Binder recognition of an actinomycete barstar domain

A loop tryptophan stood out on the surface of this barstar (barnase inhibitor) domain-containing protein from Actinomycetes, its broad ring lying beside an arginine and against the third helix of a 92-residue minibinder.

Target sequence: MGGPDAAIAVCADIDGLFTDSPLSVRETTLLGCLPHPPLSRALDALAKGAGNPGGALHRRAIDAFLYSVDRNGVADRLVDSQLRASVTGVRPSVLAAGLVDVTLDSAISETMPSSARTIWDLWHAGGPTESGLWAGCDRELRHHWLGAALAHHRADVRDKPAGRTYELDGRHITDVEGFYCAIGEAVNGPGGYFGWNGAALHACVTGRWGAEWPFRLIWRDAEVARTHLVAGAGPGGPATFDEILQWLAEDQIEVELR

Starting binder: MSSKFREKAIKELQRLIPVLDLDYGEDKLKSFKKINWDDLEDVIFYFLHVIHDAKYKLRKKLENGDFDNAEKLFKSIVKLKNILQKLQEERK

The predicted pose of the binder on its target:
Amino acid sequence: MGGPDAAIAVCADIDGLFTDSPLSVRETTLLGCLPHPPLSRALDALAKGAGNPGGALHRRAIDAFLYSVDRNGVADRLVDSQLRASVTGVRPSVLAAGLVDVTLDSAISETMPSSARTIWDLWHAGGPTESGLWAGCDRELRHHWLGAALAHHRADVRDKPAGRTYELDGRHITDVEGFYCAIGEAVNGPGGYFGWNGAALHACVTGRWGAEWPFRLIWRDAEVARTHLVAGAGPGGPATFDEILQWLAEDQIEVELR
Amino acid sequence: MSSKFREKAIKELQRLIPVLDLDYGEDKLKSFKKINWDDLEDVIFYFLHVIHDAKYKLRKKLENGDFDNAEKLFKSIVKLKNILQKLQEERK
Repeated sequence: MGGPDAAIAVCADIDGLFTDSPLSVRETTLLGCLPHPPLSRALDALAKGAGNPGGALHRRAIDAFLYSVDRNGVADRLVDSQLRASVTGVRPSVLAAGLVDVTLDSAISETMPSSARTIWDLWHAGGPTESGLWAGCDRELRHHWLGAALAHHRADVRDKPAGRTYELDGRHITDVEGFYCAIGEAVNGPGGYFGWNGAALHACVTGRWGAEWPFRLIWRDAEVARTHLVAGAGPGGPATFDEILQWLAEDQIEVELR
Repeated sequence: MSSKFREKAIKELQRLIPVLDLDYGEDKLKSFKKINWDDLEDVIFYFLHVIHDAKYKLRKKLENGDFDNAEKLFKSIVKLKNILQKLQEERK
């Protein structure tokens, strides 16, 4: 369990994860960190290297994946960005006494737009309390909504029993991302997750993702999706309305369109 | 380069099915066939889903004291995350 993949720190925030800045100018600061041994070793190497021109060697380096920790301390992470960087500075944290802020010489490999922070802050505050909050998001931001929904899915909750009917609110399904946002909430409630593409949907139907098969969908306002999710992108484009219906039929999910 | 790497990613995921407990019986190939491997985002989404599921299973193995299988699963998650990182780098 040790080695380069072990946790290096717990931080309150990461400056540079939610950014609209071009990749070439992005920097990363770990805010409010409680360091674990790998980061402590890098900080020690930085301190020992002060005043030594060649001292910023690999010993200041960290190599880690990023995890999001909910308010219950459960580490679930969607952003599978890697942070391979050298520590370039450390200071007492602006967020809390006893913690440190750590500056790094590299950008996170996978960042999110600044507008996505609001989504992740929603889950940090306890999660969505009503369905449909994703409806105001554009397609790109719905993608990040799905990422947050997946990351916070409670896999330890038992599936609802077979034979149920779930109501899919189709009023805002104007893209494939909207379909997955809506079905996630139909099955699992506000902020729920039930797939992100056809393969993930198929996997969710097999169990442990909120609903025991068989189950039925009532797709309200299905005409919204029918008119917006149209063919024109070819085989490599976004799924169409008919393709989504085909995937549901292949998984033997009865769908009533309304 | 990217299409060859995606083929390697599929192969590695298939090899890890038993450790990841992705066994859907004979239907696991159907799940892979539903992935649009020409659409990089579709591939990335499926890896994210599989990794999330595997992390849950890892927590359960650790809670149950099944440390030998937890180690195998952890190593598999690291391999999948490394593949995912390379898929995300193709996105540029």

That tryptophan, target Trp209, met the binder's His49, His52 and Asp53, while binder helices 2 and 4 reached other patches. Nothing was measured in a laboratory: all structures and effects were computed predictions. Each mutant was made from, and compared with, the best design so far, called the baseline.

1. Owing to Y24I, N82K and Q85Y, the complex was predicted to weaken greatly. Binder loop residue Tyr24 had rested on target Thr206; in helix 4, Asn82 had no regular partner and Gln85 only grazed target Gln82 and Ser109. The mutant could not be placed reliably, so the cause remained unclear. It was discarded.

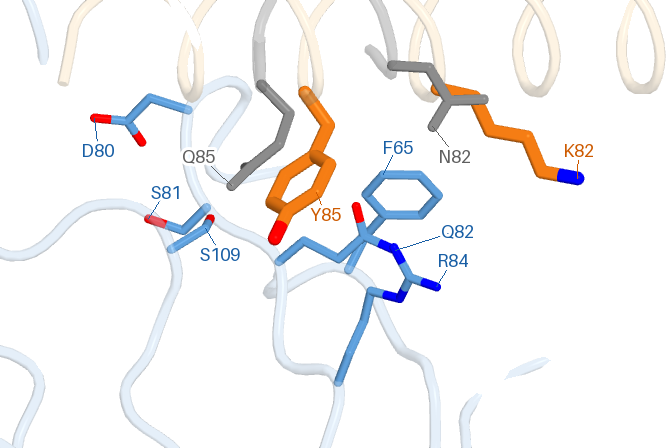
Q85Y and N82K near target Gln82, Arg84 and Ser109, with old side chains gray, new ones orange and target residues blue. Each close-up shows one of several predicted models, with close polar atoms joined by dashes; the text counts only contacts that most of the models share.

2. In the K34R and H52F mutant, the modelled interaction was greatly strengthened. In helix 2, Arg34 gave up the lysine's contact with target His202 but formed salt bridges to target Glu250 and Asp251 and hydrogen-bonded to the Trp247 backbone. In helix 3, Phe52 kept target Leu150 and Trp209, exchanging Ala151 for His153 and Ala155. A branched cation plausibly suited the acidic pair, and a nonpolar ring the hydrophobic patch. Both mutations were kept.

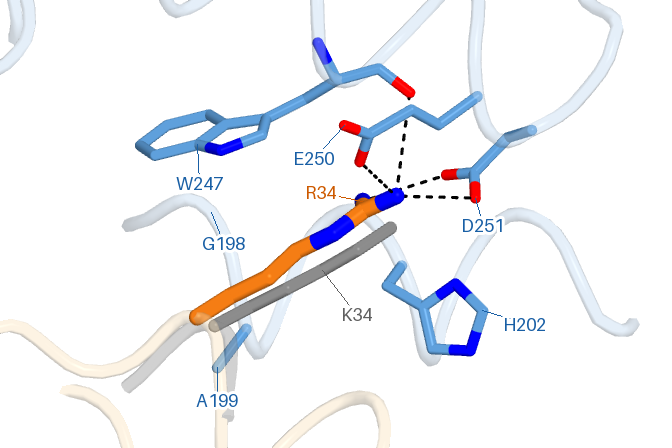
K34R with target His202, Trp247, Glu250 and Asp251.

3. The predicted affinity conferred by K92L trailed far behind that of the baseline. The binder's terminal lysine had brushed target Ser109, whereas leucine found no lasting contact, and binder Ser31 lost target Ala199. These small changes did not explain so large a drop. Lys92 stayed.

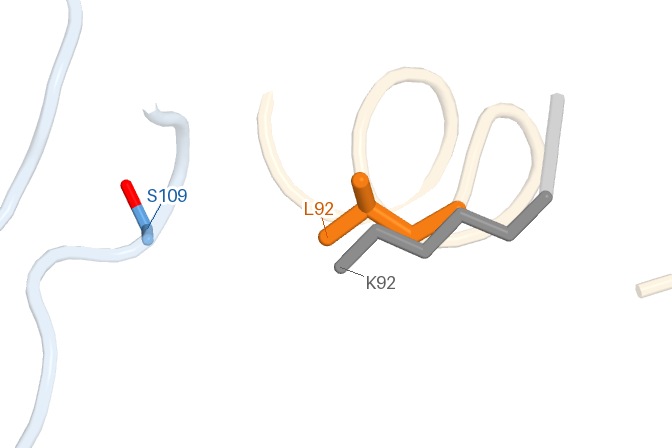
K92L with target Ser109.

4. Taken as a whole, the R34D and L84I mutant was expected to bind far less tightly than the baseline. No dependable binding arrangement emerged. Binder Leu84, in helix 4, had only skimmed target Asp80, so a likelier cause, though not isolated, was putting negative charge where Arg34 had paired with target Glu250 and Asp251. Neither mutation was kept.

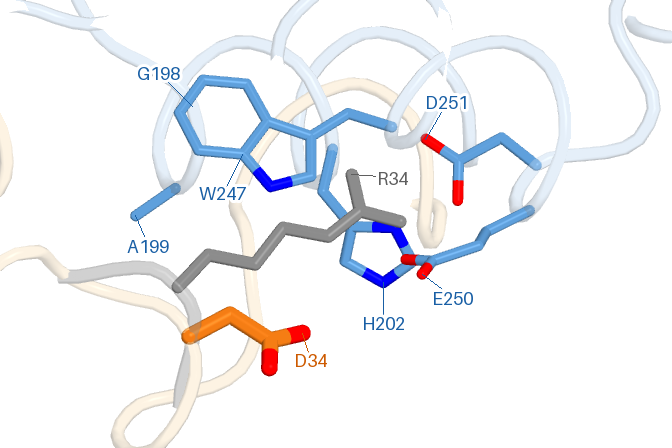
R34D, overlaid on the earlier design's pose, with target Trp247, Glu250 and Asp251.

5. The model indicated that L48Y with F52L weakened the interface severely. In helix 3, Tyr48 kept target Asp80 but traded Trp196 for Val79, and Leu52 held only target Leu150, losing His153, Ala155 and Trp209. Reduced packing against both tryptophans may have been responsible. The baseline stood.

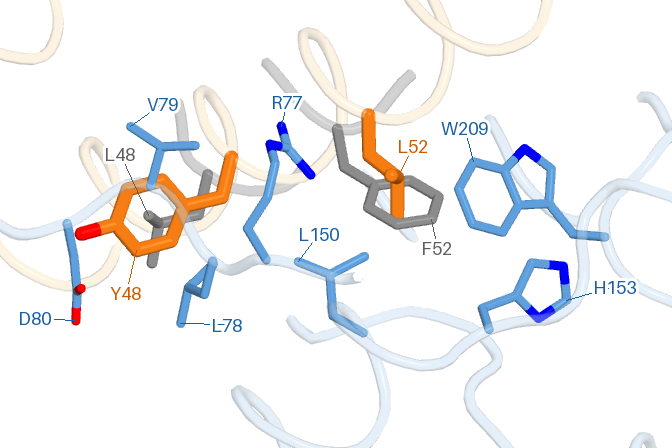
F52L and L48Y with target Val79, Asp80, Leu150 and Trp209.

6. In this model, Q85F appeared to leave the binder better at binding the target. The helix 4 glutamine had scarcely reached target Gln82 and Arg84; phenylalanine lay against both and against Ser109, probably offering a broader packing face. Binder Asn82 and Gln88 also gained hydrogen bonds to target Arg84 and Ser109, respectively. An aromatic ring here was thus not in itself the first mutant's problem. Q85F was kept.

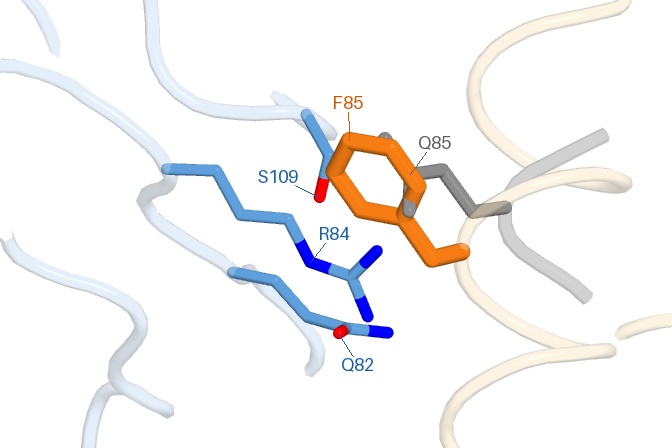
Q85F with target Gln82, Arg84 and Ser109.

7. With K30H, the modelled complex stayed about as stable as before. The helix 2 lysine had lacked a consistent partner, whereas histidine touched and hydrogen-bonded to target Glu250. Such a bond may only have repaid the cost of displacing water. The mutation was not adopted.

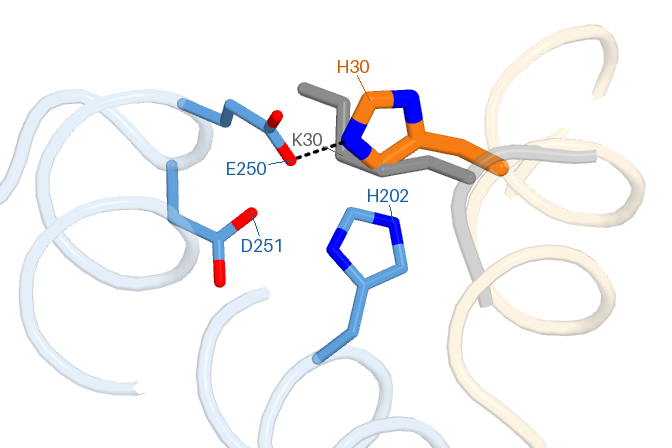
K30H with target His202, Glu250 and Asp251.

8. In the F52H and F85Q mutant, the computed interaction was weakened. His52 still met target Leu150 and Trp209, but with a more polar ring, and Gln85 replaced the phenylalanine's packing with a hydrogen bond to target Arg84. Binder Lys55 and Gln88 lost hydrogen bonds too. Undoing Q85F could have sufficed, leaving the share of F52H uncertain. Both phenylalanines stayed.

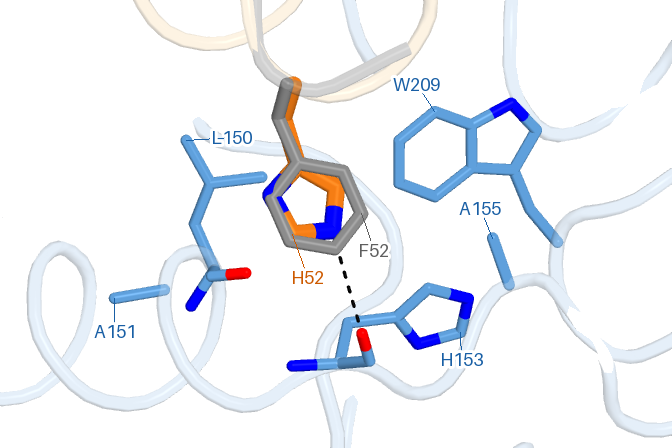
F52H with target Leu150, Ala151, His153 and Trp209.

9. The predicted affinity conferred by F45N and L48K exceeded that of the baseline. In helix 3, Asn45 stayed against target Trp196 and added a backbone hydrogen bond to it. Leu48 had leaned on target Asp80; Lys48 lay on target Trp196 and formed a salt bridge to Glu110. Lysine's hydrocarbon stem and charged tip seemed suited to a ring near an acid. The pair was carried forward.

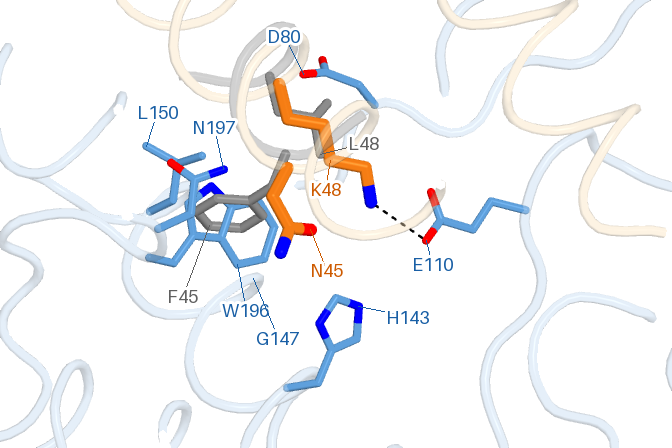
F45N and L48K with target Asp80, Glu110 and Trp196.

10. Taken together, E41L, Y46F and L58Y gave a mutant expected to bind more tightly than the baseline. Along helix 3, Leu41 settled against target His143, which glutamate had hardly reached; Phe46 preserved the tyrosine's contacts with target Ala199 and Ala200; and Tyr58 met target Pro4, where leucine had no steady partner. Added nonpolar contact probably helped, though no single mutation could be credited. All were kept.

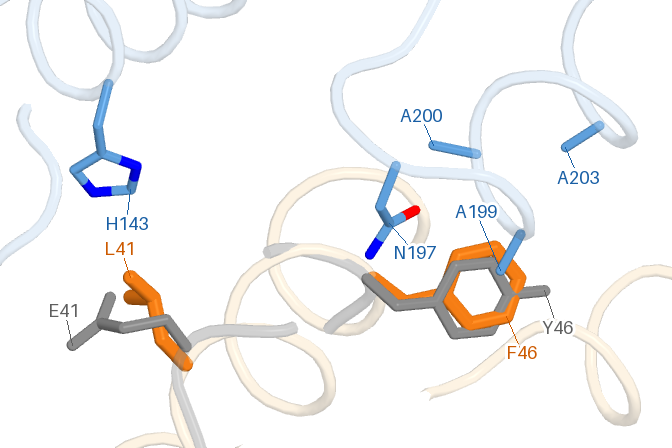
Y46F and E41L with target His143, Ala199 and Ala200.

11. The model indicated that K55E with F74Y left the interface about as strong. Glu55, in helix 3, lost the lysine's salt bridge to target Asp5 and its packing against Phe65, but still hydrogen-bonded to Tyr67. Tyr74, in helix 4, kept target Pro4 and lost Gly3. The salt bridge seemed dispensable, unless the mutations offset each other. Neither was adopted.

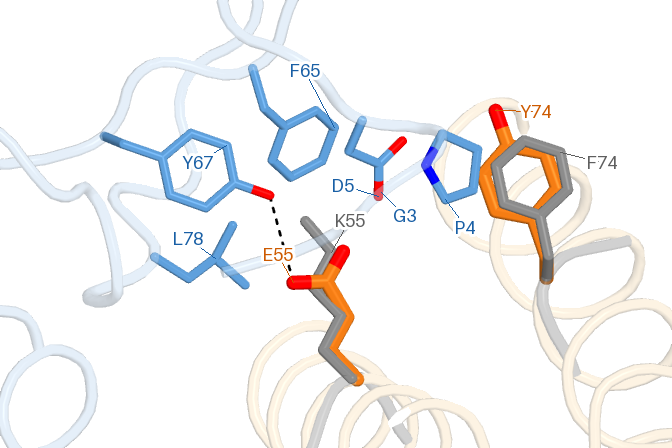
K55E and F74Y with target Pro4, Asp5, Phe65 and Tyr67.

12. In this model, H49V with D53E appeared to leave the binder far worse at binding. In helix 3, Val49 lost the histidine's hydrogen bond to target Tyr193 and its contacts with Ala203 and Trp209, touching only Trp196 and Ala200. Glu53 preserved the aspartate's salt bridge to target Arg208 and contact with Trp209, so suspicion fell mainly on H49V. Both were discarded.

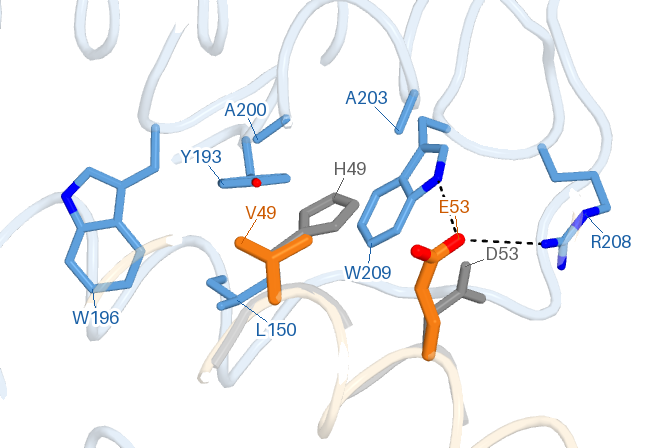
H49V and D53E with target Tyr193, Ala200, Arg208 and Trp209.

13. With K30L and D53Y, the complex was predicted to hold much as before. Binder Lys30 had by now hydrogen-bonded to the target's Glu250 backbone; leucine lost that bond but stayed against target His202. Binder Tyr53 lay against target Arg208 and Trp209, its packing perhaps compensating for the lost salt bridge. The baseline was unchanged.

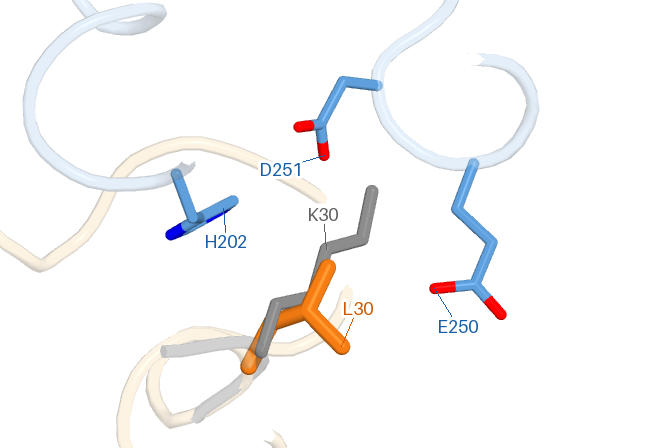
K30L with target His202, Glu250 and Asp251.

14. In the R34V, Y56L and F85Q mutant, the predicted interaction was weakened. Short, uncharged Val34 kept none of the arginine's contacts. Leu56, in helix 3, still touched target Ala155 but lost the hydrogen bond to its backbone and the contact with Asp156. Gln85 again exchanged packing for a hydrogen bond to target Arg84. Any of these losses could have contributed, and the mutant was dropped.

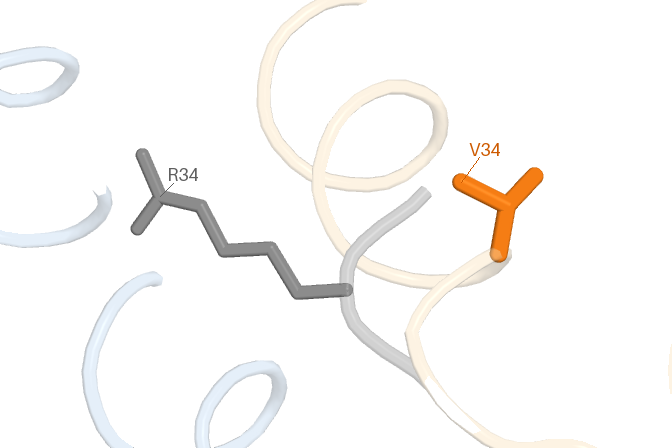
R34V, with the old binder overlaid on the new pose and no target residue near enough to draw.

15. The computed affinity conferred by F74M, I77W and K81N roughly equalled that of the baseline. In helix 4, Met74 kept target Pro4 but lost Gly3, and position 77 switched from target Pro4 to Phe65. Asn81 lost the salt bridge to target Asp63 while retaining Phe65 and a backbone hydrogen bond to Gln82. This patch seemed tolerant. None of the mutations was kept.

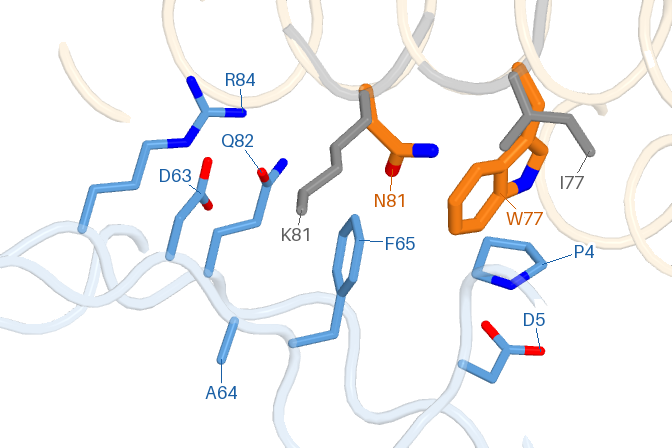
K81N and I77W with target Pro4, Asp63, Phe65 and Gln82.

The best design was mutant 10, carrying K34R, E41L, F45N, Y46F, L48K, H52F, L58Y and Q85F. It had a confidently modelled interface and was predicted to bind far better than the starting binder.

Final binder: MSSKFREKAIKELQRLIPVLDLDYGEDKLKSFKRINWDDLLDVINFFKHVIFDAKYKYRKKLENGDFDNAEKLFKSIVKLKNILFKLQEERK

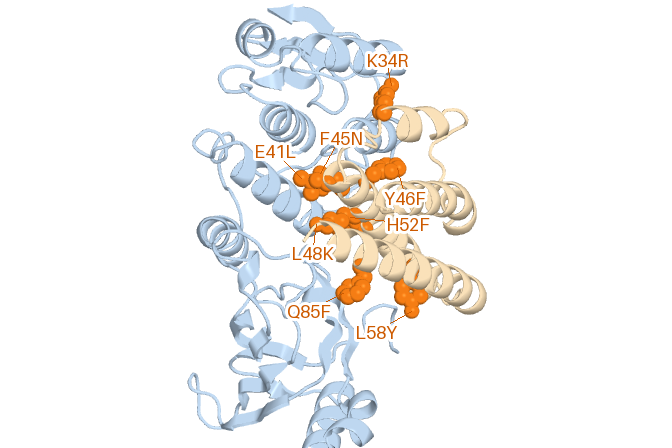
The final complex, with the target pale blue, the binder pale orange and side chains differing from the start as orange spheres.

The predictions favored a binder whose helix 3 set His49 against target Tyr193 and Trp209, and Phe52 against target Leu150 and Trp209. Beyond that helix, they favored binder Arg34 facing target Glu250 and Asp251, Phe85 across target Gln82, Arg84 and Ser109, and a terminal Lys92. Only the last two preferences rested on single mutations. Binder Asn45 and Lys48 were favored as a pair near target Trp196, and Leu41, Phe46 and Tyr58 as a group supplying nonpolar contact.

Binder positions 30, 53, 55, 74, 77 and 81 accepted some substitutions without predicted gain, so not every salt bridge appeared essential. The changes to avoid, judged mostly from combined mutations, were an acidic or short side chain at 34, tyrosine at 48, aliphatic replacements for the rings at 49 and 52, glutamine at 85 and leucine at 92.